Nanobody mutants against a putative endonuclease from Xanthomonadales

Target sequence: MTISTQPAAAHTTKPLKSWCVYLIECRNGSYYAGITNRLDARYAAHVAGRGARYTRANPPLRLLGFRSFPDRSSASRAEWQIKQLPREKKLQFLES

Starting nanobody, numbered sequentially along the chain: QVQLVESGGGLVQAGGSLRLSCVVSGSISDYDFIGWYRQAPGKQRELVAAITSVGHRSYVDSVKGRFTISKDNAKKTVYLQMNSLKPEDTADYFCNLNRFRGDPLNVWGQGTQVTVSS

Co-folded model of the target and the binder:
Amino acid sequence: MTISTQPAAAHTTKPLKSWCVYLIECRNGSYYAGITNRLDARYAAHVAGRGARYTRANPPLRLLGFRSFPDRSSASRAEWQIKQLPREKKLQFLES
Amino acid sequence: QVQLVESGGGLVQAGGSLRLSCVVSGSISDYDFIGWYRQAPGKQRELVAAITSVGHRSYVDSVKGRFTISKDNAKKTVYLQMNSLKPEDTADYFCNLNRFRGDPLNVWGQGTQVTVSS
């Protein structure tokens, strides 16, 4: 029997996950976009001030949503795309 | 202590449908993230679907168009409608409520088994 080798990531036996682009509304009214394969942990880090320079300076107000992708490469391309959009178009991007 | 109880799992033929329910002992309107996860035998737990505090609903690619997450705040219940079920959807399904701000709280249910036979 041949087995597929899908080892756990660097974290302790965390689930194999699709990647996502997520969007945070910051307290200054701006939107912050990022990618992750562990959305709950990543958003918690942003809330705790351990996420990114931008969200330390402009704390998260709420998680607006996310859009799933099959791998990191496709999520990275989507992150670039959402960052190019005007603020008012960013949430619509997550709904595609 | 907030408690979650999942129900609605069972054995179903491929192509069939099931509706999962997650009944919560308290309000569900104070959470940043309401999600369904699943864990197949020998595999790691994975996100399936979620609702954010602004009502945005998202799904992993493998269930898009087949599964629908919803909630009813008055009934303190979260749902997962699963249509066009496939054998690869066989897993334990877990409801999750997560609040990251204020008084943080991360709550899981005990799960409900879904088995899809071919």
């Amino acid at each position: 029997m041949t087995i597929s080798t899908q080892p756990a990531a660097a974290h302790t036996t965390k689930p194999l996950k699709s990647w996502c682009v997520y969007l945070i509304e910051c307290r200054n009214g701006s939107y912050y976009a990022g990618i992750t394969n562990r959305l709950d942990a990543r958003y918690a880090a942003h809330v705790a001030g351990r996420g990114a320079r931008y969200t330390r300076a402009n704390p998260p107000l709420r998680l607006l949503g996310f859009r799933s992708f099959p791998d990191r490469s496709s999520a990275s391309r989507a992150e670039w795309q959402i960052k190019q959009l005007p603020r008012e178009k960013k949430l619509q991007f997550l709904e595609s | 202590q907030v408690q979650l109880v999942e129900s609605g799992g069972g054995l179903v033929q491929a192509g069939g449908s099931l509706r999962l329910s997650c009944v919560v002992s308290g309000s569900i309107s104070d959470y940043d993230f309401i999600g369904w996860y699943r864990q197949a035998p020998g595999k790691q737990r994975e996100l399936v679907a979620a609702i954010t505090s602004v009502g945005h609903r998202s799904y992993v690619d493998s269930v898009k168009g087949r599964f629908t997450i919803s909630k009813d705040n008055a009934k303190k219940t979260v749902y997962l409608q699963m249509n066009s079920l496939k054998p690869e959807d066989t897993a334990d399904y877990f409801c999750n409520l997560n609040r990251f701000r204020g008084d943080p709280l991360n709550v899981w249910g005990q799960g409900t088994q879904v088995t899809v036979s071919s």

Nothing here was measured experimentally; all structures and binding effects are computational predictions.

1. Applied to the starting binder, S58N, N98E and R99L were predicted to be detrimental to binding. The mutant had no reliable pose. Ser58 in CDR2 had rested against target Phe66 and hydrogen-bonded to its backbone, while in CDR3 Asn98 had grazed target Asp40 and Arg99 had no regular partner. A glutamate near Asp40 may have been repelled. The starting binder remained the working design.

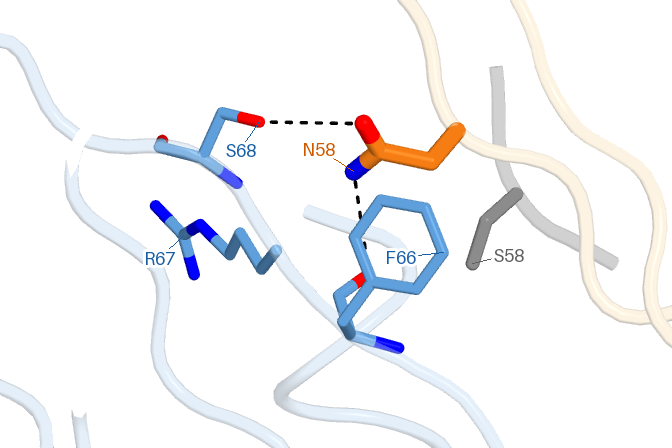
S58N near target Phe66, Arg67 and Ser68, with the old side chain gray, the new one orange and target residues blue. These views use one predicted model apiece and draw its polar contacts as dashes; a bond that most other predictions lack is treated as absent in the text.

2. I'd call the CDR2 swaps T52I, V54I and Y59V a predicted loser for binding. Ile52 still lay against target Leu63 and Leu64 but, lacking a hydroxyl, gave up Thr52's hydrogen bond to the Leu64 backbone. Position 54 kept target Leu64 and lost Arg62, and position 59 stayed peripheral. The pose shifted, and new hydrogen bonds elsewhere apparently did not make up for the losses.

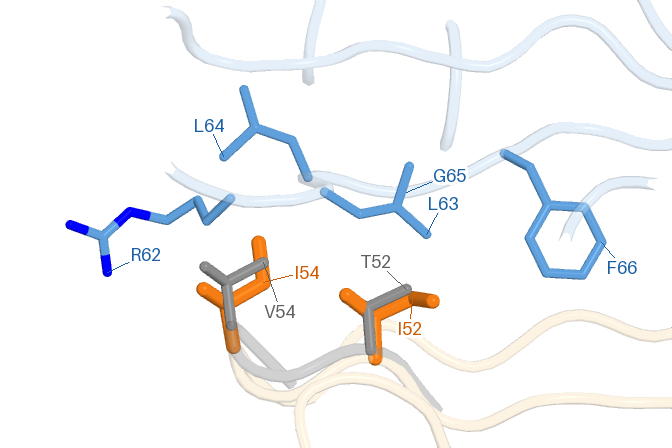
T52I and V54I beside the target stretch from Arg62 to Phe66.

3. Grafting T52V, F100L and R101W onto the working design greatly loosened its predicted grip. No dependable pose emerged. Valine could not make Thr52's side-chain hydrogen bond, and leucine replaced the CDR3 ring that had covered Asp40, Tyr43 and Ala44 on a target helix. Arg101 had only brushed target Val47 and Leu61. The damage could not be assigned to one swap.

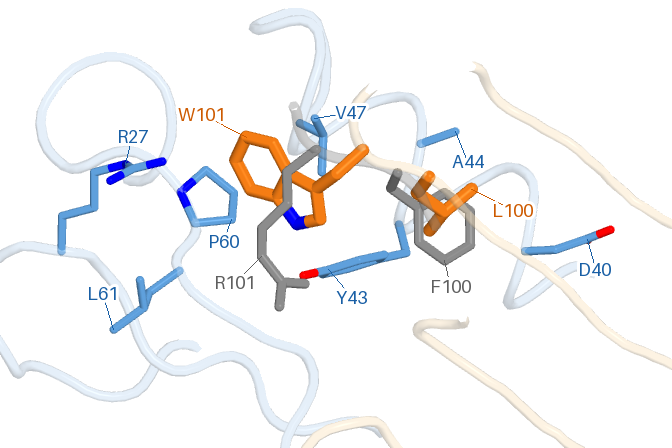
F100L and R101W with target Asp40, Tyr43, Ala44, Val47 and Leu61.

4. Status of T52G with F100L: predicted affinity sharply diminished versus the working design. This mutant also lacked a trustworthy pose, even with Arg101 intact. Glycine removed the side chain that had met target Leu63 and Leu64, and leucine offered the helix less flat surface than phenylalanine. Either change, or both, could have been responsible.

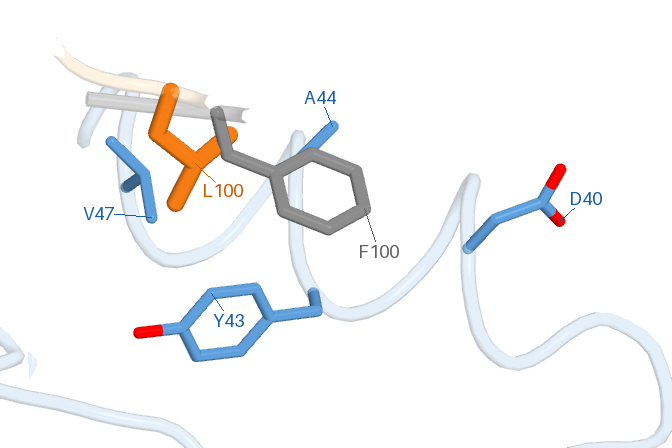
F100L laid onto the earlier pose, near target Asp40, Tyr43, Ala44 and Val47.

5. Applied together, S58D and R101T were predicted to be highly detrimental to binding. The binder could not be placed with confidence. Aspartate brought a charge to where Ser58 had met target Phe66, perhaps a poor match for that nonpolar ring. Arg101's faint contacts did little to explain a loss this large.

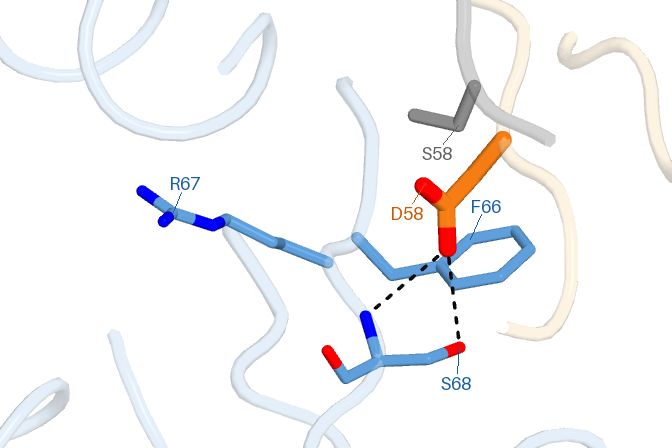
S58D beside target Phe66, Arg67 and Ser68.

6. I'd call F33W, H56V and N98R a big predicted winner for binding. In CDR1, the larger Trp33 kept Phe33's contact with target Leu39 and also reached Leu63 and Phe66. Val56 retained target Leu91 and Leu94 but dropped His56's contacts with Gly65 and Glu95. Arg98 turned a glancing contact with target Asp40 into a salt bridge. The pose shifted, and framework Tyr37 gained a hydrogen bond to Asp40. Broader nonpolar contact and charge pairing both plausibly helped, though no swap was isolated. This became the working design.

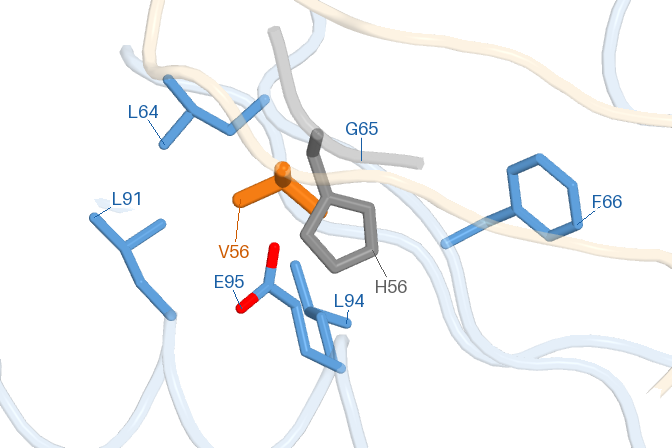
H56V among target Leu64, Gly65, Leu91, Leu94 and Glu95.

7. Grafting W33I, V56Y and R57Y onto the working design severely weakened its modelled grip. The pose was uncertain. Isoleucine probably could not span the surface Trp33 had covered, and tyrosine may have been too bulky for Val56's place by target Leu91 and Leu94. Binder Arg57 had bonded to target Glu95 through its backbone, which tyrosine could in principle also have done.

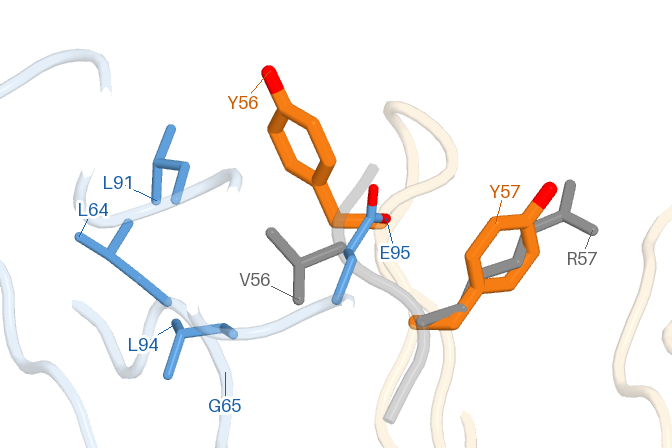
V56Y and R57Y laid onto the earlier pose, near target Leu91, Leu94 and Glu95.

8. Status of V56I, S58R and R98Y: computed affinity fell far below that of the working design. No convincing complex formed. Tyrosine could not replace Arg98's salt bridge to target Asp40, a likely cost. The other swaps enlarged the CDR2 side chains facing target Leu91, Leu94 and Phe66, with effects that could not be separated.

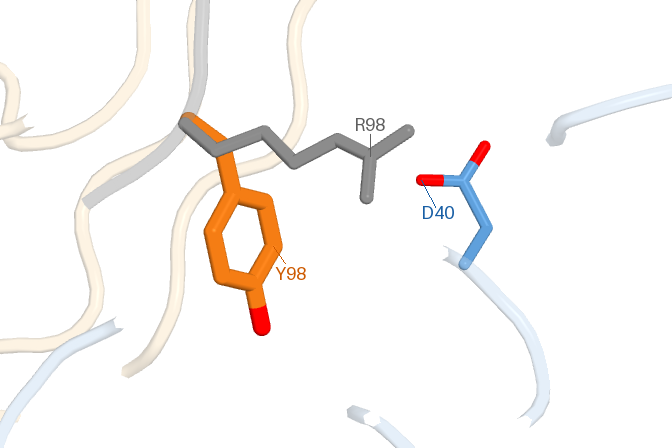
R98Y laid onto the earlier pose, opposite target Asp40.

9. Applied to this binder, W33R, S58T and F100Y were predicted to harm binding greatly. The mutant docked differently. Neither Arg33 nor Thr58 held a consistent target contact, and Tyr100 lay against target Ser68, Phe69 and Pro70, whereas Phe100 had by then been sitting on Tyr43, Arg62 and Leu63. Putting a charge on Trp33's nonpolar patch may have helped dislodge the binder.

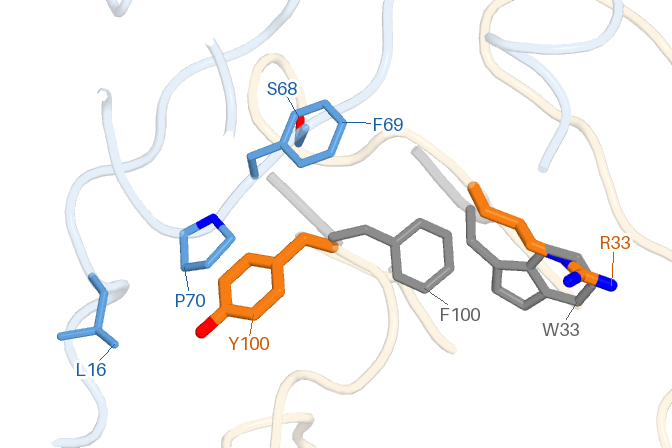
F100Y and W33R with target Leu16, Ser68, Phe69 and Pro70, the old binder laid onto the new pose.

10. I'd call D32E, F100R and N106Q a heavy loser in predicted binding. In a shifted pose, Glu32 in CDR1 hydrogen-bonded to target Tyr43 and the Leu63 backbone, where Asp32 had made only marginal contact. However, Arg100 lost the phenylalanine's packing and sat near target Arg62, a like charge, which probably outweighed that gain. Binder Trp33 also lost Phe66, and Tyr37 lost Asp40. Position 106 remained uninvolved.

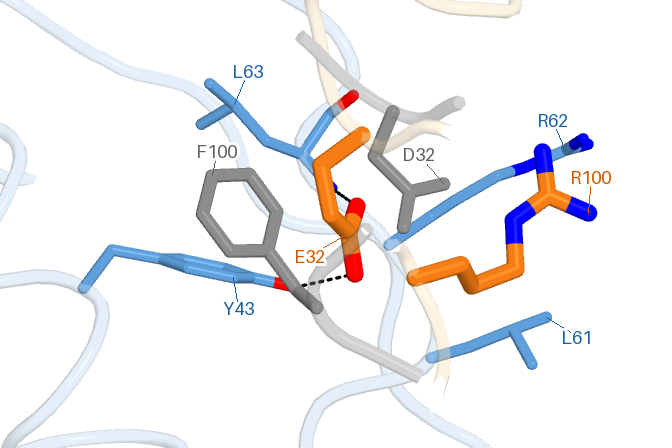
D32E and F100R with target Tyr43, Leu61, Arg62 and Leu63, the old binder laid onto the new pose.

11. Grafting S58W, D103R and P104G onto the working design improved its predicted grip. Trp58 lay against target Phe66 and hydrogen-bonded to Ser68, replacing the serine's bond to the Phe66 backbone. An indole suits such a site, offering both an aromatic face and a donor. Positions 103 and 104 had no stable target contact before or after, but could have reshaped CDR3. As the pose shifted, binder Asp32 gained hydrogen bonds to target Tyr43 and the Leu63 backbone, while Trp33 lost Leu39 and Phe66. All three swaps were carried forward.

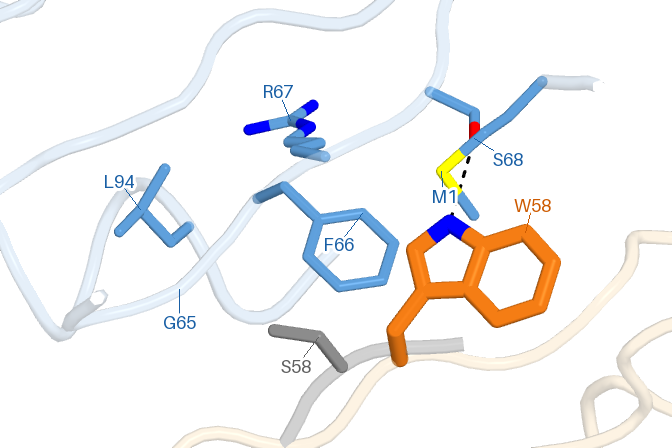
S58W beside target Phe66, Arg67 and Ser68.

12. Status of G55D, R98Q and F100D: predicted affinity greatly reduced from the working design. The pose was unresolved. Glutamine removed the charge paired with target Asp40, and aspartate replaced a ring that was once again covering Asp40, Tyr43 and Ala44. Binder Gly55 had skimmed target Glu95, so both new aspartates risked repulsion from target acids.

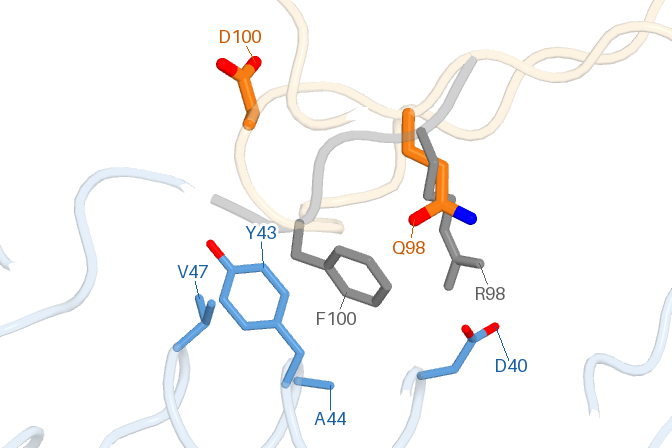
F100D and R98Q laid onto the earlier pose, near target Asp40, Tyr43 and Ala44.

13. Applied as a set, D32Y, W33R and V56H were expected to be very detrimental to binding. No reliable arrangement was found. Tyrosine put a bulky ring where Asp32 had bonded to target Tyr43 and Leu63, arginine displaced Trp33 from Asp40 and Leu63, and histidine returned a polar ring to Val56's site by Leu64, Gly65 and Leu91. Both mutants containing W33R fared badly, although each carried other swaps.

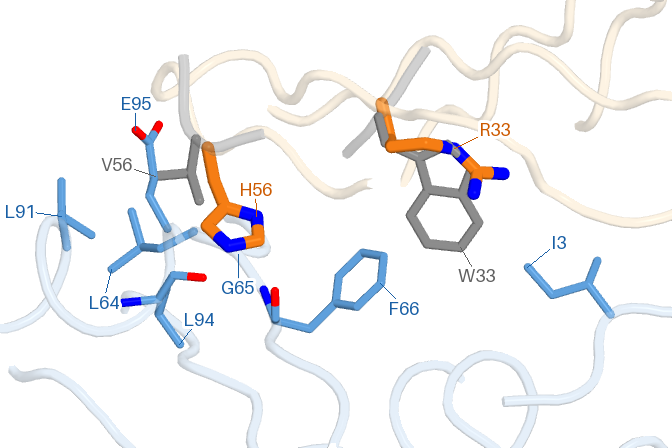
V56H and W33R laid onto the earlier pose, with target Leu64, Gly65, Phe66 and Leu91.

14. I'd call R57H with W58L a major loser for predicted binding. The mutant did not settle into a credible pose. Arg57 had by then added a salt bridge to target Glu95, which a mostly neutral histidine would be unlikely to keep. Leucine had neither Trp58's aromatic face for target Phe66 nor its donor for Ser68.

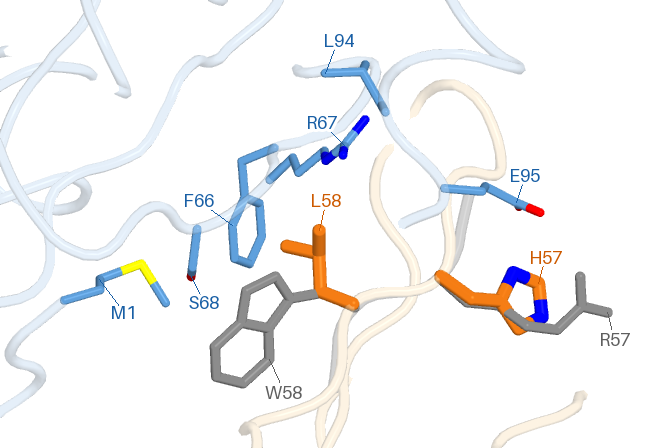
W58L and R57H laid onto the earlier pose, near target Phe66, Ser68 and Glu95.

15. Grafting G55H, F100L and R101K onto the working design greatly loosened its computed grip. The placement was again doubtful. The swaps added bulk near target Glu95 and removed Phe100's ring from the helix. Despite lying near target Arg27, Arg101 had been resting on Val47 and Leu61 and bonding to the Leu61 backbone. Lysine kept the charge but may not have reproduced that geometry.

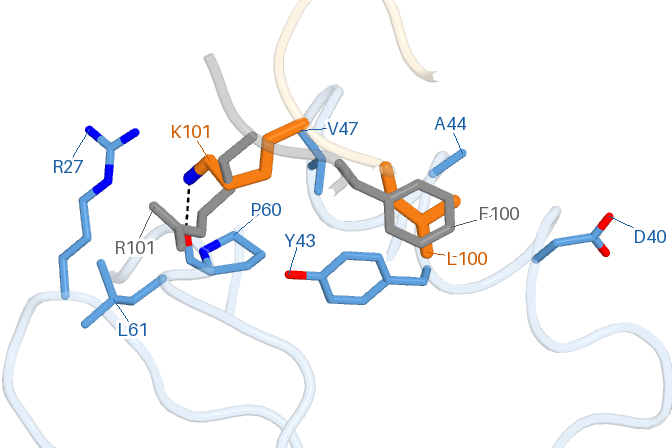
F100L and R101K with target Arg27, Tyr43, Val47 and Leu61.

16. Status of D32G with S53I: predicted affinity improved over the working design. Glycine gave up Asp32's hydrogen bonds and only grazed target Leu63. In CDR2, Ile53 made firm contact with target Arg62, which Ser53 had merely brushed, possibly by covering the arginine's nonpolar stem. Framework Gln44 and Arg45 gained contact with target Thr12, and binder Arg101 bonded to the Pro60 backbone. Asp32's bonds were evidently dispensable in this combination, and the mutant became the working design.

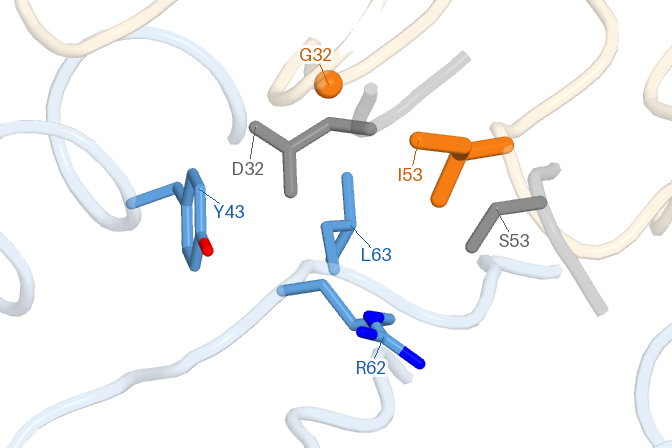
D32G and S53I beside target Tyr43, Arg62 and Leu63.

17. Applied to this binder, T52S, V54M and R101L were predicted to be strongly detrimental to binding. No well-defined pose remained. Serine kept a hydroxyl but lacked the methyl of Thr52, which, like Val54, had rested on target Leu64. Methionine was longer and more flexible than valine. Leucine could not make Arg101's side-chain bonds to the Pro60 and Leu61 backbone, and relieving the like charge near target Arg27 did not rescue the mutant.

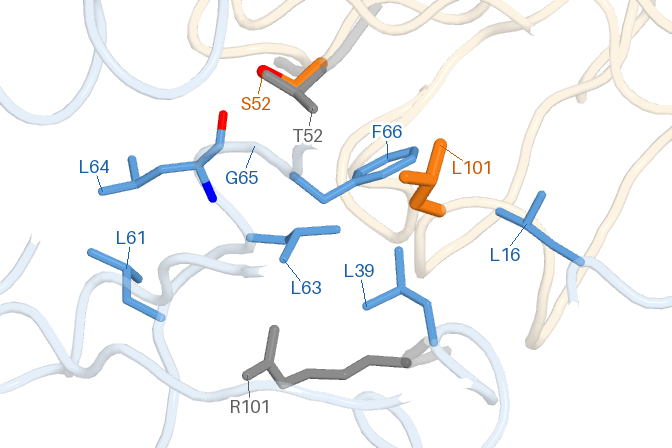
R101L and T52S laid onto the earlier pose, with target Leu61, Leu63 and Leu64.

The best design was mutant 16, which carried D32G, F33W, S53I, H56V, S58W, N98R, D103R and P104G. It had a confidently modelled interface and was predicted to bind far better than the start.

Final sequence: QVQLVESGGGLVQAGGSLRLSCVVSGSISDYGWIGWYRQAPGKQRELVAAITIVGVRWYVDSVKGRFTISKDNAKKTVYLQMNSLKPEDTADYFCNLRRFRGRGLNVWGQGTQVTVSS

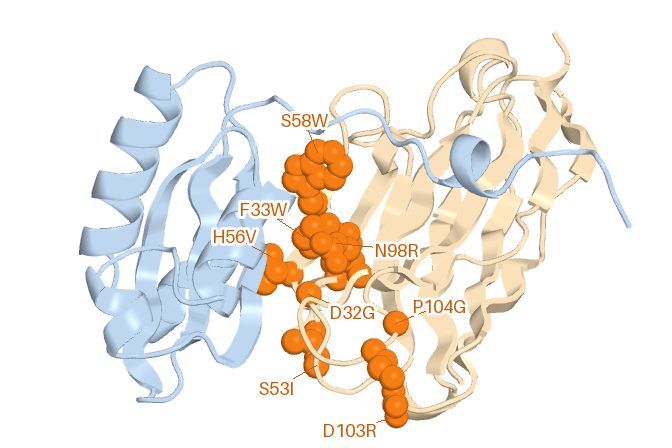
The final complex, with the target pale blue, the binder pale orange and side chains that differ from the start as orange spheres.

Since every mutant combined swaps, the preferences at single positions were inferences. Along the target strand from Leu61 to Ser68, the predictions favored nonpolar cover with well-placed hydrogen bonds: binder Trp33 over Leu63 and neighboring Leu39, Ile53 on Arg62, Thr52 and Val54 on Leu64, and Trp58 between Leu16, Phe66 and Ser68. At the helix bearing Leu91, Leu94 and Glu95, they favored a compact Val56 and a positive Arg57.

At the helix bearing Asp40, Tyr43, Ala44 and Val47, they favored Arg98 for the salt bridge and Phe100 for packing, with Arg101 reaching the nearby backbone. Glycine was accepted at binder position 32. Unchanged framework residues Tyr37, Gln44, Arg45, Glu46 and Trp108 held the target segment from Ala10 to Lys14, though none was varied.

The predictions disfavored acids facing target Asp40 or Glu95, charges in place of the binder's aromatic rings, and side chains larger than valine at position 56. Every mutant that replaced Thr52, Phe100 or Arg101 also fared worse, even when the swap was conservative.